# Designing a minibinder for a Spirosoma phasin

The target is the phasin protein from Spirosoma endophyticum.

Target sequence: MDTTLNSIHMKNVRVGNHPFMDQSLIAKINSANVALQQLQPINGPTALIVSYVQIKTFCLDLLQANPDNPSFIQAFDMLNEANWKIASPMLDFYESKRVKSYQEAFSQLKATTQAAVTVLTQ

Starting minibinder: MLAELFSRYDDLLYLRSKGKVSDEEVDKVYNEIRKVLKEEYGMDDEEIKKLVYEYLRIVKKVYQ

The two are predicted to dock like this:
Amino acid sequence: MDTTLNSIHMKNVRVGNHPFMDQSLIAKINSANVALQQLQPINGPTALIVSYVQIKTFCLDLLQANPDNPSFIQAFDMLNEANWKIASPMLDFYESKRVKSYQEAFSQLKATTQAAVTVLTQ
Amino acid sequence: MLAELFSRYDDLLYLRSKGKVSDEEVDKVYNEIRKVLKEEYGMDDEEIKKLVYEYLRIVKKVYQ
Repeated sequence: MDTTLNSIHMKNVRVGNHPFMDQSLIAKINSANVALQQLQPINGPTALIVSYVQIKTFCLDLLQANPDNPSFIQAFDMLNEANWKIASPMLDFYESKRVKSYQEAFSQLKATTQAAVTVLTQ
Repeated sequence: MLAELFSRYDDLLYLRSKGKVSDEEVDKVYNEIRKVLKEEYGMDDEEIKKLVYEYLRIVKKVYQ
């Protein structure tokens, strides 16, 4: 009973209002994505990785605030999978001077991030 | 700017793992990163910790 009441109390903020924190997080995600989409391979892999992780962090915040939202689950899963499928290999390609593979992974990470951001907004 | 700070952070973490720089030197750069993320990106400390952790997972610097 007491645990249930605490859970209900914590949830009243989300039910009683449109989620103001969700809109603020979505605005931060959109702003960060605009910056990410301007990056080019010449900017280096660190700039893209930092920007991508920034967006992923905000998406995790959204998911934690709305754990049952299917769009947020899907967007975060896309970004989480991109870590080992794209971002980490991109850095390896760069360090091993595999320029074409680096450029392709760079583009793929940008595209995957854009797709995840699109999923957040349906 | 932010990318340059993360590159310095990477370098210092590597040097610390070799015993060549102190925790204080690493903390200095971390605090510069923290300041930029707070002031320019509106991140709180929990968000910053998540970001840095996920960054380090990608660059394979966590607990080397």

All structures and shifts in binding described here are computed, and none has been checked by measurement.

## 1. What does K50N do in the binder's third helix?

K50N gives a better predicted binder. Lysine forms a salt bridge with the target's D61, whereas asparagine only grazes target T57 and L60, so the contacts do not explain the gain. This design becomes the reference, the best so far and the base for the next round.

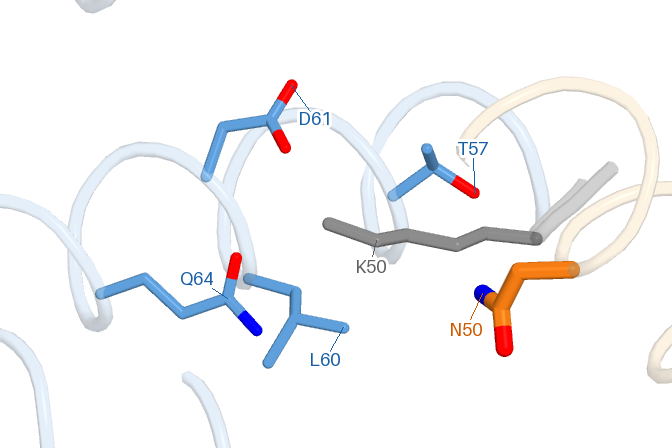
K50N beside target T57, L60 and D61, with the old side chain gray, the new one orange and target residues blue. Each close-up shows one of several predicted models, with close polar atoms joined by dashes; the description keeps to bonds found in a majority of the models.

## 2. How does L51K fare next door?

Predicted affinity is far lower with L51K. Leucine rests against target V53 and Q54, but with lysine the binder cannot be placed reliably. Burying a charge here is probably costly, and the reference keeps leucine.

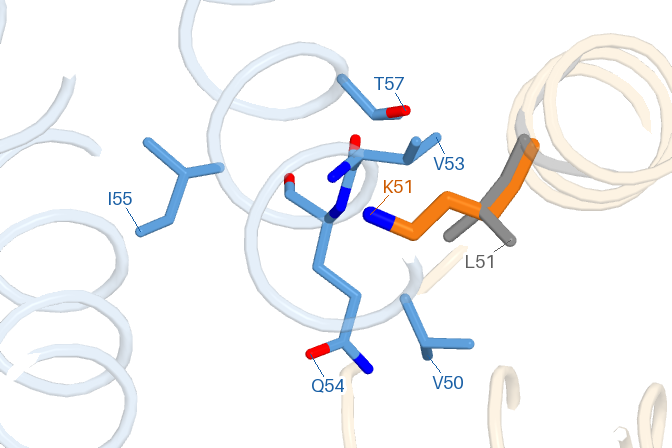
L51K overlaid on the reference pose, near target V50, V53 and Q54.

## 3. What happens with L2S in the first helix?

The calculation strongly disfavors L2S, and it is dropped. Leucine makes a nonpolar contact with target V50, while the serine variant has no clear binding mode. A small polar side chain may leave that valine poorly covered.

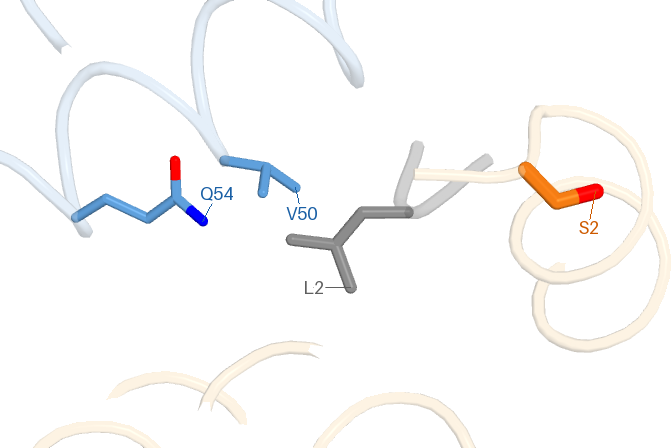
L2S laid onto the reference pose, with target V50 and Q54.

## 4. What does L51M bring to the third helix?

L51M brings a predicted gain and joins the reference. Methionine keeps leucine's contacts with target V53 and Q54 and also reaches V50. Its longer, flexible side chain plausibly follows this surface more closely than branched leucine can. Elsewhere, the binder's A3 picks up target T46.

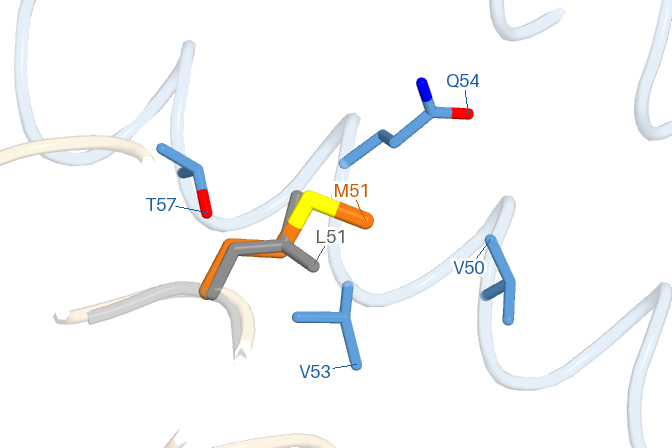
L51M among target V50, V53, Q54 and T57.

## 5. How do M43Y and Y55V work together?

M43Y/Y55V is a much poorer predicted binder. In the reference, loop residue M43 lies against target Q54, T57 and F58, and third-helix Y55 covers target T46, I49 and V50. The variant has no dependable pose. Crowding at the loop or loss of the broad aromatic ring could be responsible, and neither change is kept.

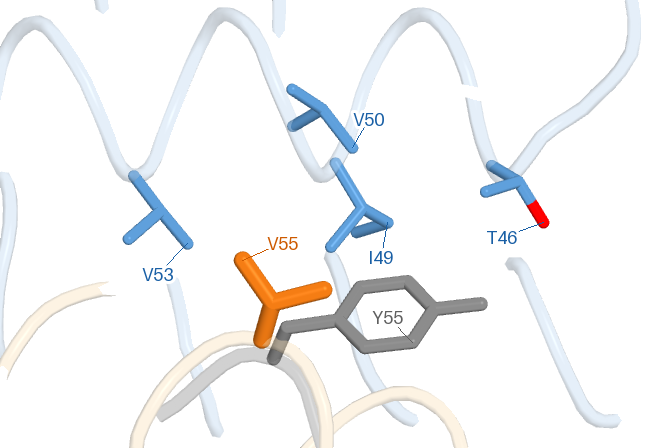
Y55V with target T46, I49, V50 and V53.

## 6. What is the effect of E47Y in the third helix?

E47Y produces a large predicted loss, so the reference stands. Glutamate touches target T57 and D61, placing two negative charges close together. Tyrosine removes the binder's charge, yet no convincing complex emerges, perhaps because its ring is too bulky here.

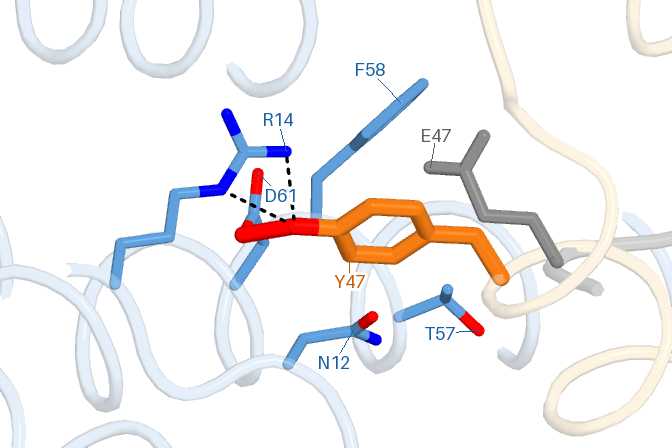
E47Y near target T57, F58 and D61.

## 7. What follows from L37R/M43L?

Predicted affinity falls sharply with L37R/M43L, and both changes are discarded. The binder's second-helix L37 only brushes target Q54, while its M43 meets target Q54, T57 and F58. The variant's placement is uncertain. Arginine might disturb the binder's fold, or leucine might fit the loop poorly, but the paired change cannot separate these ideas.

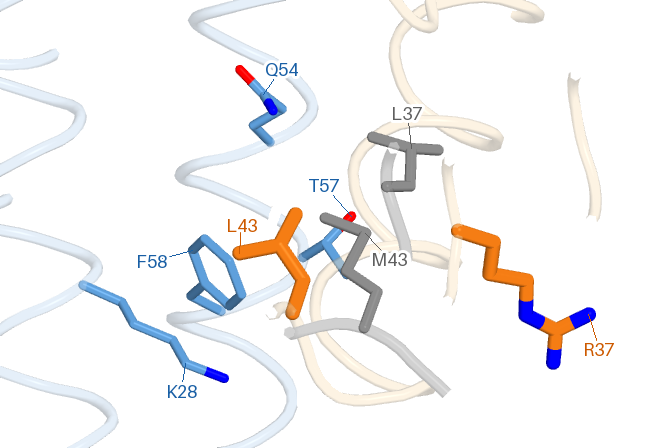
L37R/M43L on the reference pose, with target K28, Q54, T57 and F58.

## 8. How does the first helix respond to A3L/F6I/S17K?

A3L/F6I/S17K is heavily disfavored by the calculation and is set aside. The binder's A3 sits against target T46 and A47, whereas leucine only skims target T46 and L91. Isoleucine loses F6's contact with target V50, and position 17 has no stable contact in either form.

The whole binder shifts. Its L2 moves from target V50 to T46, and its Y41 from target Q54 to V50. Binder G42 loses a backbone hydrogen bond to target K28, while binder N50 gains a hydrogen bond to target T57. The original seating may depend on a small residue at 3, an aromatic one at 6, or both.

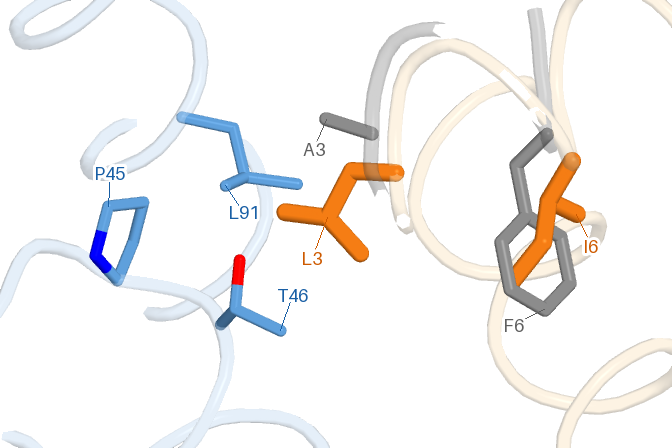
A3L and F6I near target P45, T46 and L91, with the old binder laid onto the new pose.

## 9. What does E47S do in the third helix?

Predicted affinity is higher with E47S, which is carried forward. Where glutamate puts a like charge beside target D61, serine forms a hydrogen bond to it. Tyrosine also removes the charge, so serine's small size probably matters too. In addition, the binder's Y41 gains a backbone hydrogen bond to target K28, and its M51 reaches target T57.

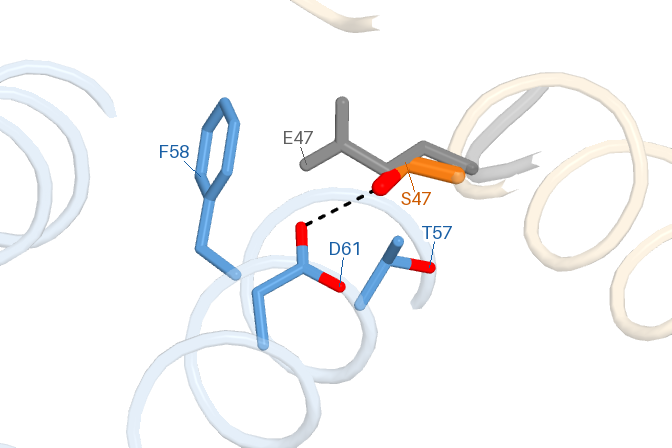
E47S beside target T57, F58 and D61.

## 10. What if M51L restores the original leucine?

M51L makes a far poorer predicted binder, so methionine stays. Leucine still meets target V53, Q54 and T57 but loses V50. This mirrors round 4 and suggests that reaching that valine is an important part of methionine's advantage.

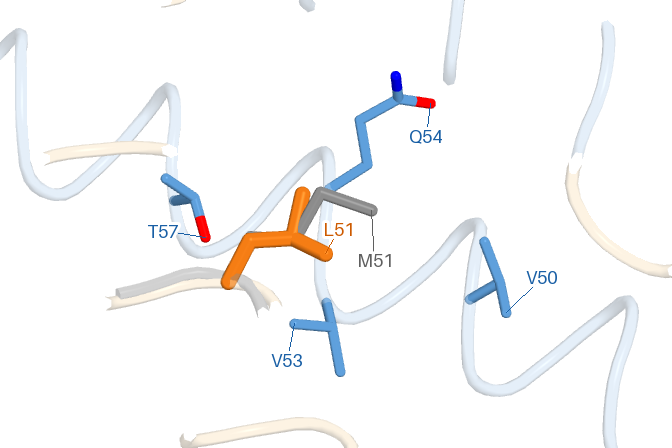
M51L with target V50, V53, Q54 and T57.

## 11. How does M51H compare with the reference?

The result for M51H is a large predicted loss, and it is not kept. Methionine spans target V50, V53, Q54 and T57, while the histidine variant yields no trustworthy pose. A rigid, polar ring seems ill suited to the two valines.

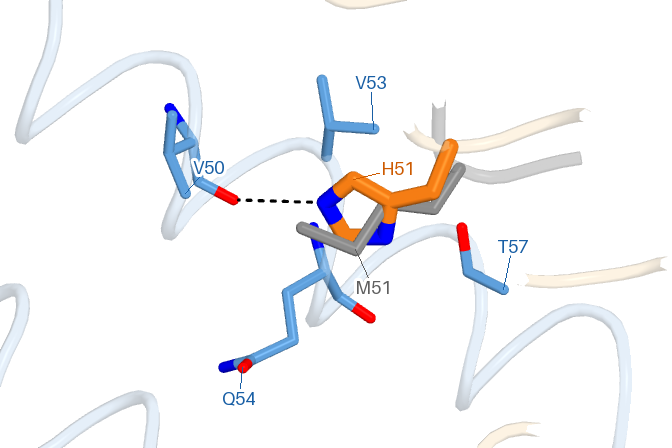
M51H amid target V50, V53, Q54 and T57.

## 12. What comes of pairing M51L with I58G?

The calculation strongly disfavors M51L/I58G, leaving the reference unchanged. The binder's M51 covers the patch around target V53, and its I58, further along the third helix, contacts target I49, Y52, N83 and A87. With both replaced, the binding mode is unresolved. Glycine removes a side chain and tends to loosen helices, but M51L alone is already costly, so glycine's share is unknown.

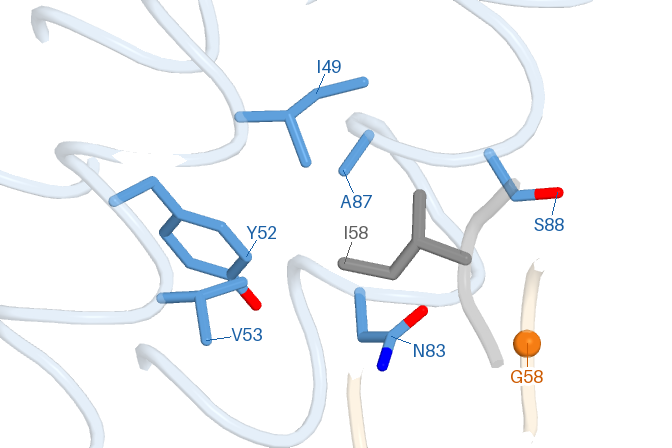
I58G overlaid on the reference pose, near target I49, Y52, N83 and A87.

## 13. Where does S7E/K60R lead?

S7E/K60R is favored by the calculation and becomes the reference. In the first helix, serine hardly reaches target T46, whereas the longer glutamate lies against it and forms a hydrogen bond. Third-helix position 60 has no stable contact just before or after the change, and binder M43 loses target T57. The new bond is a plausible source of the gain, though neither change is tested alone.

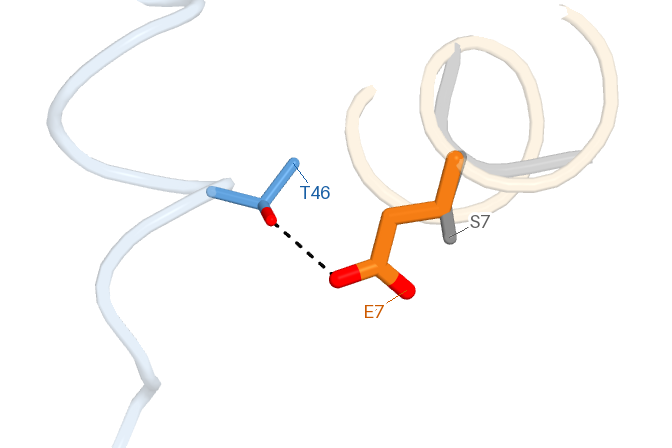
S7E next to target T46.

## 14. What happens with M51E?

With M51E, predicted affinity is much lower, and methionine is retained. Its contacts with target V50, V53, Q54 and T57 give way to an uncertain pose. As with lysine, the likely problem is stripping water from a charged group to press it against valines.

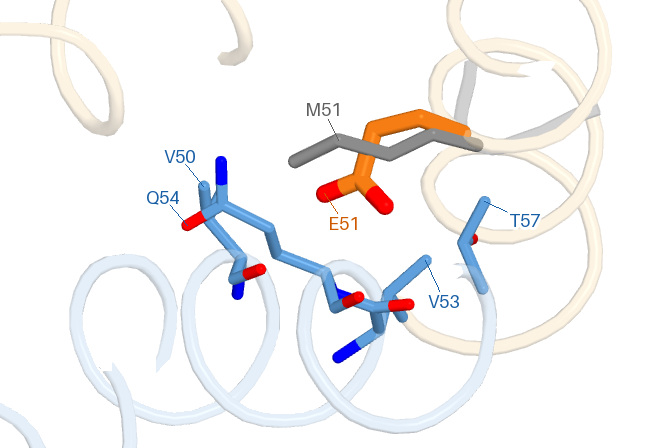
M51E laid onto the reference pose, with target V50, V53, Q54 and T57.

## 15. How does the third helix take E46V/Y53F/I58V?

E46V/Y53F/I58V is a better predicted binder, and all three changes enter the reference. Binder positions 46 and 53 make no lasting target contact before or after. At 58, valine keeps target I49 and A87, gives up Y52 and N83, and gains a backbone hydrogen bond to target S88. The smaller side chain may let the helix settle differently, but the other two changes could contribute indirectly.

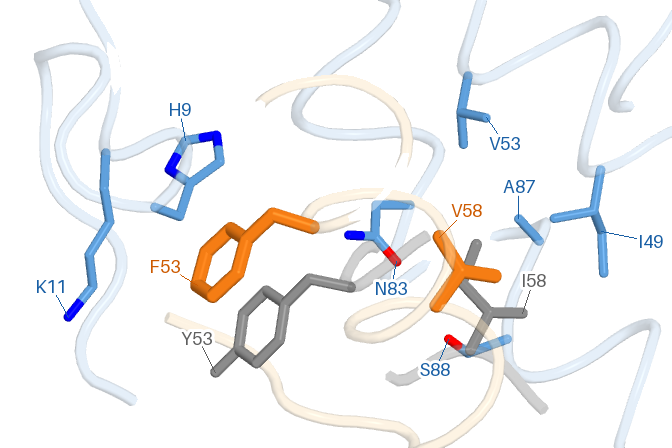
I58V and Y53F, with target residues including H9, K11, I49, A87 and S88.

## 16. What is the combined effect of F6W/E7D/Y63R?

A large predicted loss follows from F6W/E7D/Y63R, so the reference holds. In the first helix, tryptophan preserves the contact with target V50, and aspartate preserves the hydrogen bond to target T46. In the binder's tail, Y63 rests on target W84 and S88, but arginine finds no steady partner.

The binder's A3 and Y55 also lose target T46, and its E54 loses target V53, although its M43 regains target T57. Losing the tail's aromatic contact is a reasonable suspect, but this round does not isolate it.

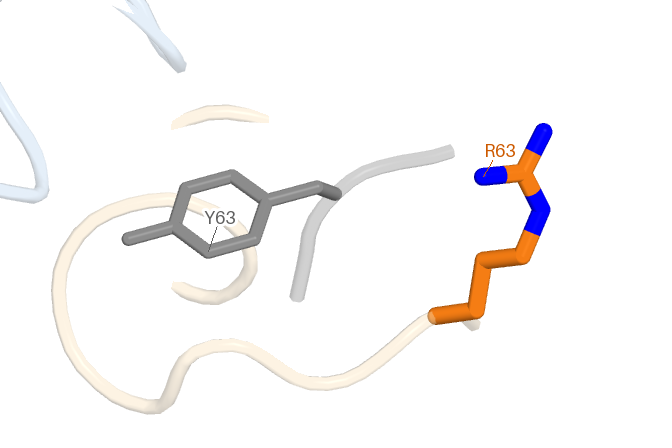
Y63R with the old binder laid onto the new pose and no target residue near enough to draw.

## 17. What does M51H do in the current reference?

M51H is again a far poorer predicted binder and is rejected. Methionine's fit across target V50, V53, Q54 and T57 is replaced by no reliable arrangement. The changes adopted since round 11 apparently do not make a polar ring acceptable here.

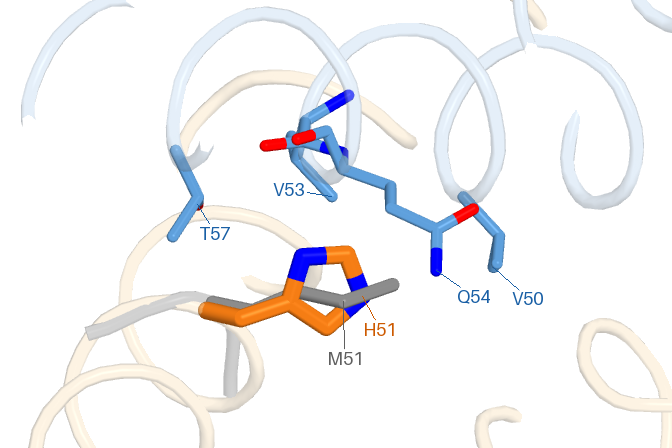
M51H superposed on the reference pose, beside target V50, V53, Q54 and T57.

## What does this target want from a binder?

The best design comes from round 15 and carries S7E/E46V/E47S/K50N/L51M/Y53F/I58V/K60R. Its predicted affinity is far higher than that of the starting design, and its interface is modelled with confidence.

Final sequence: MLAELFERYDDLLYLRSKGKVSDEEVDKVYNEIRKVLKEEYGMDDVSIKNMVFEYLRVVRKVYQ

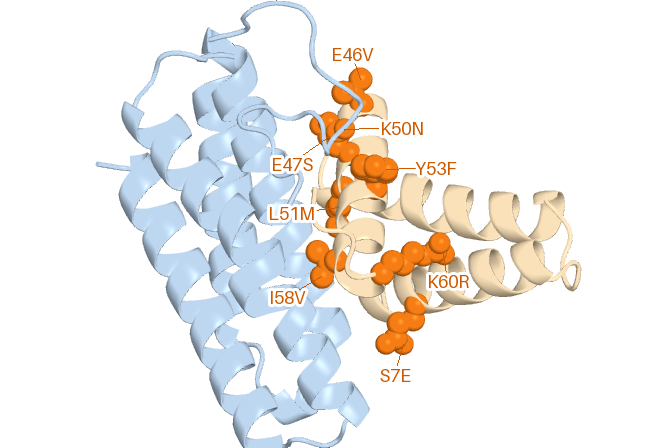
The final complex, with the target pale blue, the binder pale orange and side chains that differ from the start as orange spheres.

The predictions favor nonpolar cover for the target helix bearing I49, V50 and V53. The clearest preference is for flexible, uncharged methionine at binder position 51: leucine misses target V50, and lysine, glutamate and histidine are all strongly disfavored. The binder's L2, F6 and Y55 also gather around that valine, and serine is a poor substitute at position 2.

Around this patch, the calculation favors well-matched polar groups. Small serine at binder position 47 pairs with target D61, where a like charge or a bulky ring is best avoided. The binder's E7 hydrogen-bonds to target T46, and its Y41 and G42 make backbone hydrogen bonds to target K28. Its E54 and K61 form salt bridges with target K56 and D92, respectively, though no round tests these bridges.

The remaining preferences are less certain because they come from combined changes. On that evidence, the predictions favor a binder with small alanine at 3, methionine at 43, a compact hydrophobic residue at 58 and aromatic rings at 6, 55 and 63.